# Substitutions in a nanobody against a DUF4180 domain-containing protein

The nanobody covered a mostly helical surface of its target, a DUF4180 domain-containing protein from Bacteroidota. Exposed tyrosines lay there among small, polar and charged residues, and adjoining loops completed the site. All structures and binding outcomes were computed, not measured.

Target sequence: MQIKAHKVQNKEIAEIVSDEIILKTKDDALDLMGSLYYQGFEKIILHEKDISPSFFDLKSGFAGEVLQKFSNYRMQLAIVGDFEKYTSKALRDFIYECNKGKLVNFVSSVSFAID

Starting nanobody sequence: EVQLVESGGGLVQPGGSLRLSCAASGRTISSFIVAWYRQAPGKGRELVAGIGIVGSLFYADSVKGRFTISRDNAKNTLYLQMNSLRPEDTAVYYCAADDLSSTSGVRTSRGQLDYWGQGTLVTVSS

Predicted structure:
């Protein structure tokens, strides 16, 4: 796992670069968020390929718990990937509602995640 | 509640070494994220090193390769081994901990942590 730092308009953003799944469990997400929070990052960029598929299964509770912790810590999250492939109405509605705000966003590229 | 008490600070010559200790009491901190911060005169507080809840290590670039953070869960104690000390390392060093498993804490400011020690002074001077 490698951290690629982006500094945009005094905002410290951490992009996680990995060749393997790094968010396997809720504890992995808490540890990653916490460590980056203490390092002064305000936003985390993750790539969909590095996240356990269970995150995208809403009944698992994984996504909800992660978002609650990011909200409590005033951390932003962007997930970069191809989300049009998902057909679950619940997941598509969840992504749509998240994208109306700035807490968590599902975007197609790193350039959109930084913006 | 958790109390953090730092020790091991002092006066050391450039190139020297010190080991800081942070004893925790009240609660076990093995499930907390823990860190050392420092504050030089006239500067803001900055991260030095930390240990995540699953044991991940993180260091400020300025101390990588010179400082080593470690934790002894049996003694409920956090350590910072500081080698190859430089005058720029002169600061008050603070131990800090945060209970990430808590679901109730909304942070009122960025960088807020649950618990802080009172600090220990490290002076690197000839």
């Amino acid at each position: 796992m490698q951290i690629k730092a982006h500094k945009v308009q005094n905002k410290e953003i951490a992009e996680i670069v990995s060749d393997e799944i790094i968010l396997k469990t809720k504890d992995d997400a808490l540890d990653l968020m916490g460590s980056l929070y203490y390092q002064g990052f305000e936003k985390i960029i993750l790539h969909e390929k590095d996240i356990s598929p269970s995150f995208f299964d809403l009944k698992s509770g994984f996504a909800g718990e992660v978002l609650q912790k990011f909200s409590n810590y005033r951390m932003q999250l962007a997930i970069v990937g191809d989300f049009e492939k998902y057909t679950s109405k619940a997941l598509r509605d969840f992504i749509y509602e998240c994208n109306k705000g700035k807490l968590v966003n599902f975007v197609s590229s790193v350039s959109f995640a930084i913006d | 509640e958790v109390q953090l008490v730092e020790s091991g600070g002092g006066l050391v010559q450039p190139g020297g070494s010190l080991r800081l200790s942070c004893a925790a009491s009240g609660r076990t901190i093995s499930s907390f994220i823990v860190a050392w911060y420092r504050q030089a005169p006239g500067k803001g507080r900055e991260l030095v090193a930390g240990i995540g809840i699953v044991g991940s290590l993180f260091y400020a670039d300025s101390v990588k390769g010179r400082f080593t953070i470690s934790r002894d869960n049996a003694k409920n104690t956090l350590y910072l081994q500081m080698n190859s000390l430089r005058p720029e390392d002169t600061a008050v060093y603070y131990c800090a901990a945060d209970d990430l498993s808590s679901t109730s804490g909304v942070r009122t400011s960025r960088g807020q942590l649950d618990y802080w020690g009172q600090g220990t002074l490290v002076t690197v001077s000839s």

Residues were numbered sequentially along each chain, not by an antibody scheme. In the starting model, all three binding loops (CDR1, CDR2 and CDR3) reached the target, as did part of the framework. Each step applied one or two substitutions to the template, meaning the best design up to that point, and was compared with it.

## 1. Ser109Thr

Under Ser109Thr, predicted binding to the target was essentially unaffected. This CDR3 serine had only grazed target Tyr37, whereas threonine hydrogen-bonded to it through the binder's backbone. Neither that bond nor the added methyl group brought an evident advantage, and the starting design remained the template.

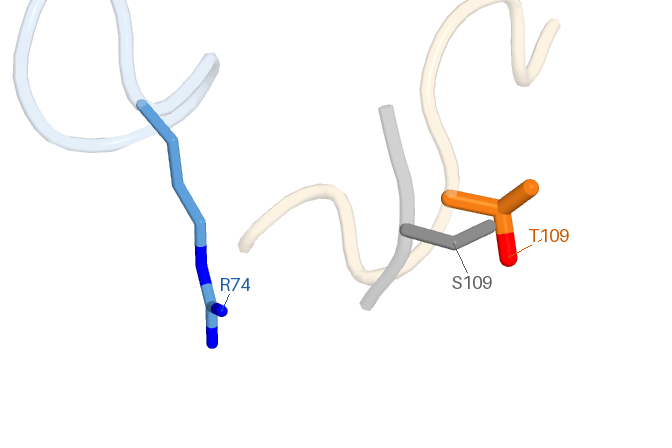
Ser109Thr near target Arg74, with the old side chain in gray, the new one in orange and the target in blue. These views use one predicted model apiece and draw its polar contacts as dashes; a bond that most other predictions lack is treated as absent in the text.

## 2. Asp98Ser

As long as Asp98Ser was included, the binder was predicted to underperform the template. Asp98, in CDR3, had rested against target Tyr38 and hydrogen-bonded to both Tyr38 and Tyr73. A carboxylate is a good acceptor for tyrosine hydroxyls, and serine was probably a poor substitute in that role. The variant could not be placed reliably on the target, so its contacts were unknown. Asp98 was kept.

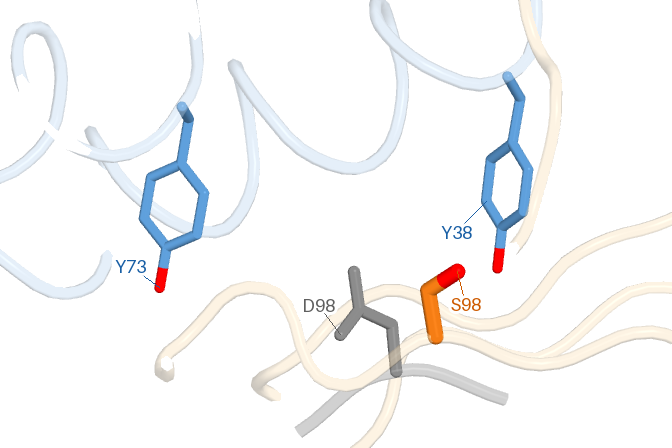
Asp98Ser with target Tyr38 and Tyr73.

## 3. Gly105Trp

Once Gly105Trp was introduced, the binder was expected to bind much as before. The CDR3 glycine had lightly brushed target Asn72, and tryptophan found no lasting partner. Binder Arg107 also lost its backbone hydrogen bond to target Arg74. The large ring was apparently tolerated because it stayed clear of the interface, and it was not carried forward.

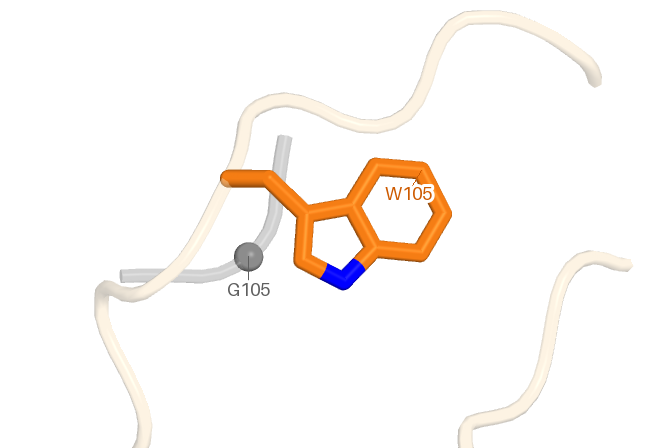
Gly105Trp, with no target residue near enough to be drawn.

## 4. Ile33Leu

Under Ile33Leu, predicted binding was far better. Both isomers lay against target Gly34 and Tyr38 from CDR1. Leucine branches farther from the backbone, which may have suited the space that a helical glycine leaves beside a tyrosine ring.

CDR3 contacts shifted as well. The backbone of binder Ser101 gained a hydrogen bond to target Lys69, while that of Arg107 lost its bond to target Arg74. Binder Arg110 gave up a salt bridge with target Glu42, settled against Tyr37 and bonded to its backbone. This variant became the template.

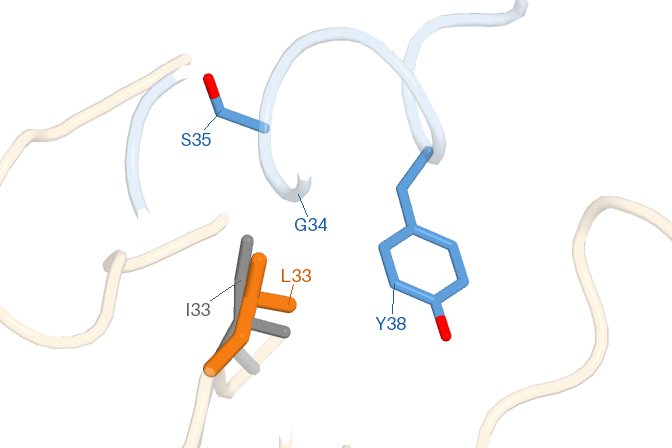
Ile33Leu with target Gly34, Ser35 and Tyr38.

## 5. Ser109Phe and Arg110Phe

With Ser109Phe and Arg110Phe included, the binder was predicted to fall far short of the template. In CDR3, Arg110 had hydrogen-bonded to the backbones of target Tyr37 and Phe41. Phe110 instead lay among target Met33, Gly34, Tyr37, Tyr38 and Tyr73, while position 109 stayed marginal. Binder Ser101, Thr103 and Val106 lost contacts with target Lys69, Asn72 and Arg74, respectively. The new aromatic contacts may therefore have come at the cost of the loop's overall fit. Neither substitution was retained.

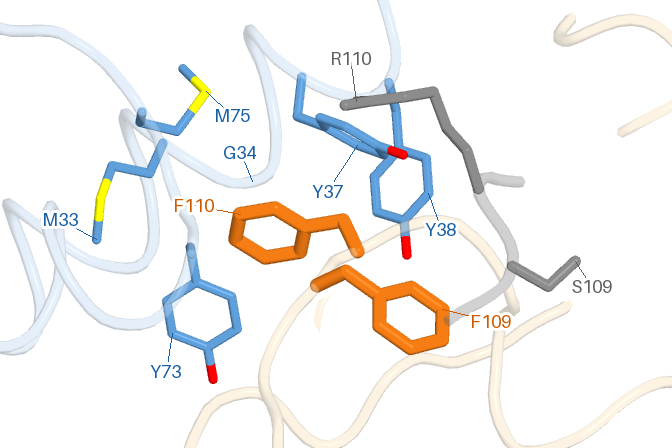
Arg110Phe and Ser109Phe, with the old binder overlaid on the new pose, near target Met33, Gly34, Tyr37, Tyr38, Tyr73 and Met75.

## 6. Ser56Gly and Asp98Glu

Once Ser56Gly and Asp98Glu were made, the binder was modelled as binding far more loosely. Glycine removed the CDR2 hydroxyl that had bonded to target Asp31, and binder Val54 lost its backbone bond to the same residue. In CDR3, the longer Glu98 still touched target Tyr38 but hydrogen-bonded only to Tyr73. Either disruption could have explained the decline, and the template was unchanged.

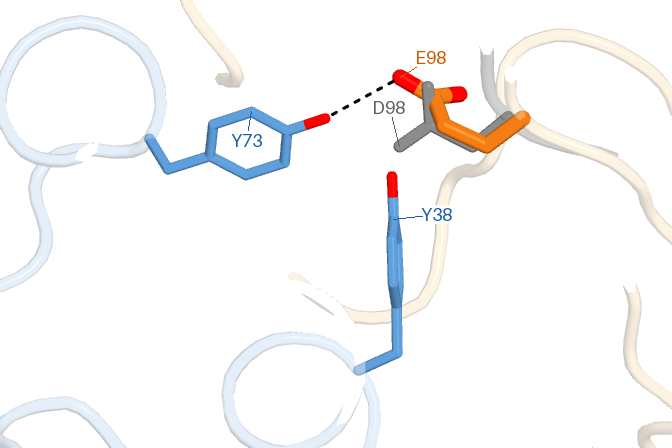
Asp98Glu with target Tyr38 and Tyr73.

## 7. Gly52Ala and Ser102Gly

Under Gly52Ala and Ser102Gly, predicted binding was far worse. Gly52 in CDR2 had made only faint contact with target Asp31, as had Ser102 in CDR3 with target Lys69. No dependable model of the new complex emerged, so contacts did not explain the result. Crowding at position 52 and added flexibility at position 102 were both possible causes. The pair was set aside.

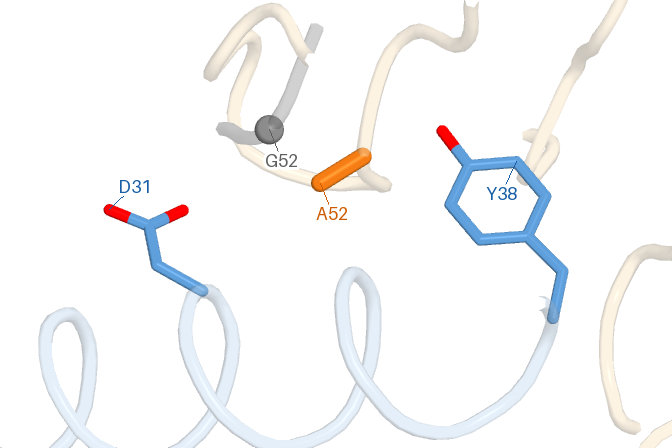
Gly52Ala with target Asp31 and Tyr38.

## 8. Val106Ile

As long as Val106Ile was included, the binder was expected to track the template closely. Valine and isoleucine both leaned on target Arg74 from CDR3. The smaller branched side chain seemingly supplied all the useful contact there already, and Val106 stayed.

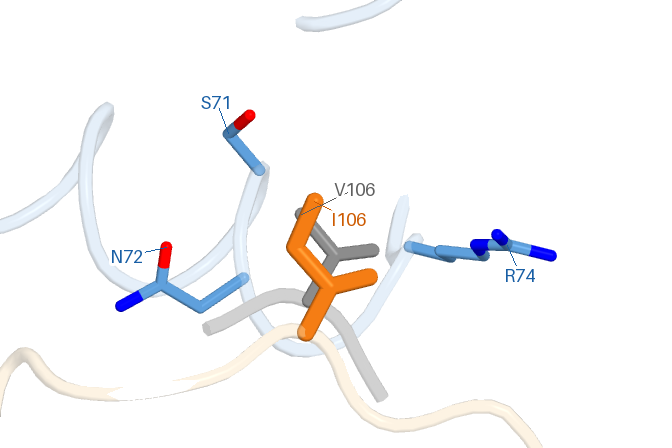
Val106Ile with target Ser71, Asn72 and Arg74.

## 9. Leu33Phe and Asp98Ala

Once Leu33Phe and Asp98Ala were introduced, the binder was predicted to hold the target far more loosely. Leu33 in CDR1 and Asp98 in CDR3 had both contacted target Tyr38. Alanine could not reproduce the aspartate's hydrogen bonds, and phenylalanine may have been too bulky beside target Gly34. As with Asp98Ser, the binding geometry was uncertain, which cast suspicion on the missing carboxylate without clearing Phe33. The template was kept.

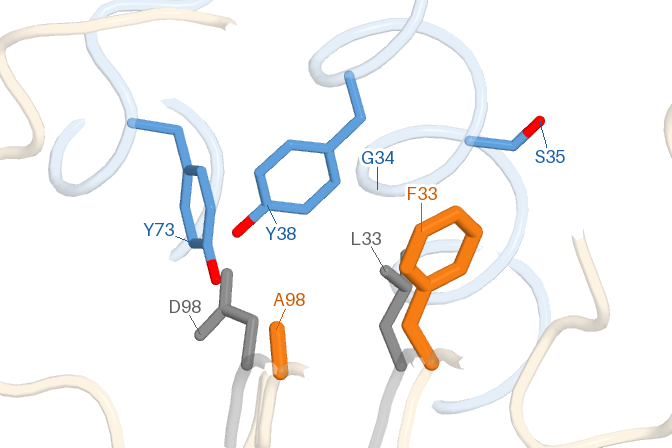
Leu33Phe and Asp98Ala with target Gly34, Ser35, Tyr38 and Tyr73.

## 10. Gly111Leu and Leu113Phe

Under Gly111Leu and Leu113Phe, both in CDR3, computed binding was better. Gly111 had skimmed target Tyr38, whereas Leu111 made no persistent contact. Phe113 took over the leucine's contact with Tyr38. Elsewhere, binder Arg107 lost its hydrogen bond to target Tyr73, and Arg110 no longer rested on target Glu42. A favorable meeting of aromatic rings at position 113 was a plausible source of the gain, although neither substitution was tested alone. Both entered the template.

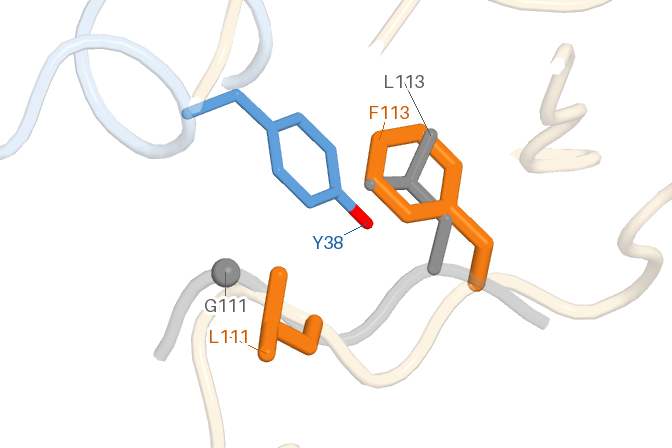
Leu113Phe and Gly111Leu with target Tyr38.

## 11. Ser101Arg and Thr108Ile

With Ser101Arg and Thr108Ile included in CDR3, the binder was predicted to outbind the template. Arg101 preserved the serine's backbone hydrogen bond to target Lys69 and added a salt bridge with target Asp27. Thr108 had scarcely reached target Arg74, but the backbone of Ile108 bonded to it. Pairing a long, positive side chain with an acidic helix residue probably helped, though the two contributions could not be separated. Both substitutions were carried forward.

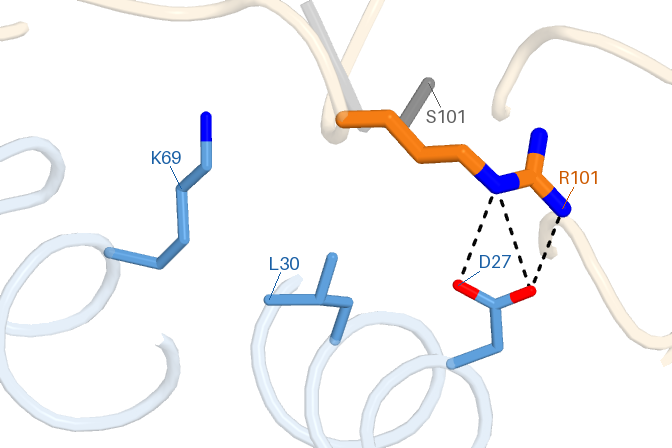
Ser101Arg with target Asp27, Leu30 and Lys69.

## 12. Gly52Tyr and Arg101Lys

Once Gly52Tyr and Arg101Lys were made, modelled binding became far looser. Lys101 maintained the salt bridge with target Asp27 but not the backbone bond to Lys69. Tyr52 pressed against target Ser35, while its CDR2 neighbors Ile53 and Val54 lost contact with target Asp27, and Ser56 lost its bond to target Asp31. Together with step 7, this suggested that a side chain at position 52 disturbed CDR2, although each step carried a second substitution. The template stood.

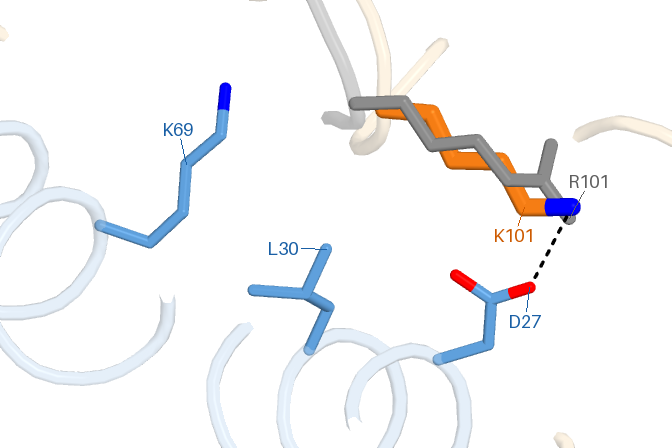
Arg101Lys with target Asp27, Leu30 and Lys69.

## 13. Phe58Thr and Ile108Glu

Under Phe58Thr and Ile108Glu, predicted binding was worse. Phe58 in CDR2 had covered target Ser35 and Gln39; threonine still met Gln39 and hydrogen-bonded to Ser35. In CDR3, Glu108 lacked the backbone bond to target Arg74 and formed no salt bridge in its place. Other CDR3 contacts were rearranged, with binder Leu100 trading target Gly34 for Leu30 and Asp98 no longer lying against target Tyr73. The new polar bond may not have repaid the lost aromatic surface, but either substitution could have been responsible. Neither was kept.

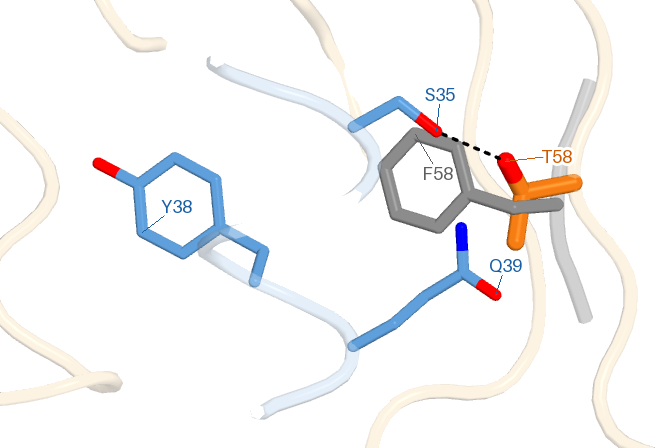
Phe58Thr with target Ser35, Tyr38 and Gln39.

## 14. Leu33Ile

As long as Leu33Ile was included, the binder was expected to underperform the template. Restoring the starting CDR1 residue preserved contact with target Gly34 and Tyr38. However, binder Val54 lost its backbone bond to target Asp31, and Leu100 lost contact with Gly34. In agreement with step 4, the branching at position 33 appeared to affect how the other loops were seated. Leu33 was retained.

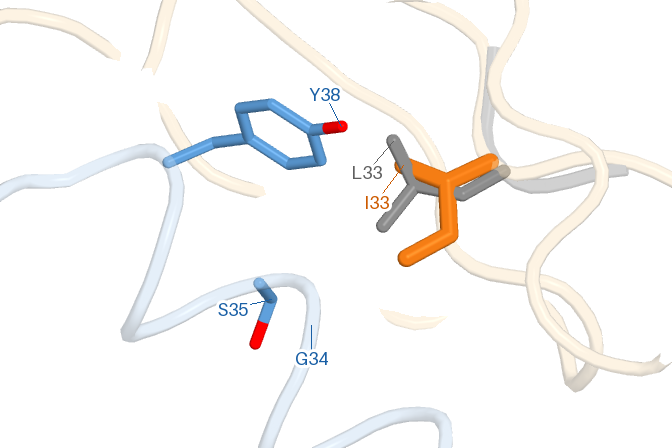
Leu33Ile with target Gly34, Ser35 and Tyr38.

## 15. Ser104Glu and Ile108Asp

Once Ser104Glu and Ile108Asp were placed in CDR3, the binder was predicted to bind about as before. Asp108 replaced a backbone bond to target Arg74 with a salt bridge, while Glu104 lost the serine's backbone bond to target Asn72. Binder Ser102 and Arg107 gained hydrogen bonds as Arg101 and Thr103 lost them. These exchanges apparently balanced out, and the template did not change.

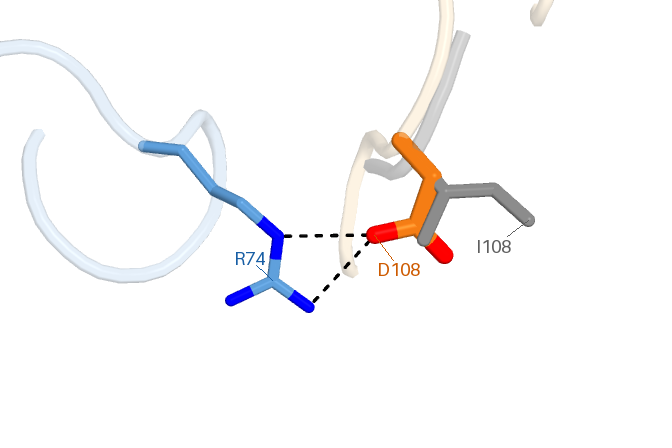
Ile108Asp with target Arg74.

## 16. Val54Leu and Arg110His

Under Val54Leu and Arg110His, computed binding was largely unaffected. In CDR2, Leu54 kept the valine's contacts with target Asp27 and Asp31 and also reached Asp28. In CDR3, His110 stayed against target Tyr37 and Gly40 without the arginine's hydrogen bonds, while binder Arg107 gained contacts with target Tyr37 and Tyr38. The bonds from position 110 thus seemed replaceable, so their loss alone was unlikely to explain step 5. Neither substitution was adopted.

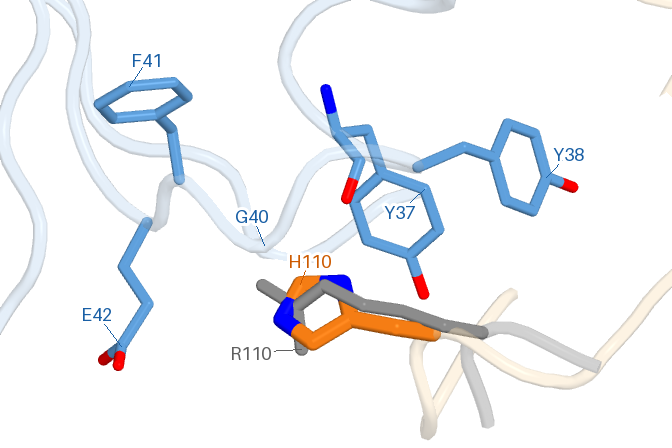
Arg110His with target Tyr37, Tyr38, Gly40, Phe41 and Glu42.

## Final design and the target's preferences

The best design was the template from step 11, which carried Ile33Leu, Ser101Arg, Thr108Ile, Gly111Leu and Leu113Phe. Its predicted binding was far better than that of the starting design, and its interface was modelled with confidence.

Final nanobody sequence: EVQLVESGGGLVQPGGSLRLSCAASGRTISSFLVAWYRQAPGKGRELVAGIGIVGSLFYADSVKGRFTISRDNAKNTLYLQMNSLRPEDTAVYYCAADDLRSTSGVRISRLQFDYWGQGTLVTVSS

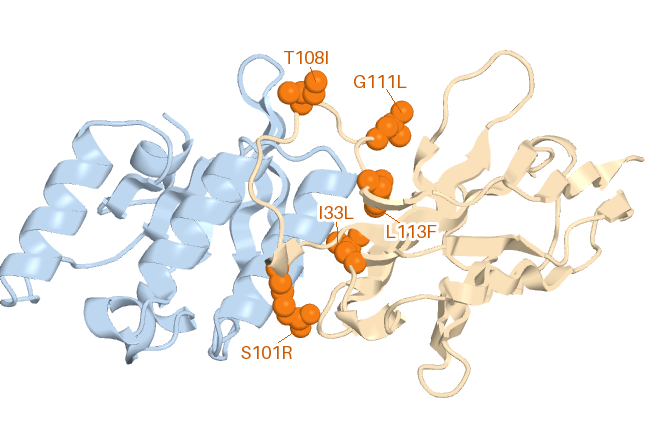
The final complex, with the target in pale blue, the binder in pale orange and side chains that differ from the start as orange spheres.

The predictions favored a close fit around target Gly34, Tyr38 and Tyr73. Single substitutions gave the clearest evidence: binder position 33 did better with leucine than isoleucine, and position 98 did better with an aspartate bridging the tyrosines than with serine. Paired substitutions gave less direct support for phenylalanine at binder positions 58 and 113, arginine at 101 facing target Asp27, and a serine hydroxyl at 56 facing target Asp31. The CDR3 backbone supplied further hydrogen bonds to target Lys69, Asn72 and Arg74.

The predictions disfavored every variant that replaced binder Asp98 or Gly52, as well as the one with phenylalanines at both 109 and 110. Extra bulk at 105 or 106 offered no evident benefit. Overall, they favored hydrophobic side chains of the right shape and complementary charges, provided that CDR2 and CDR3 stayed seated on the target.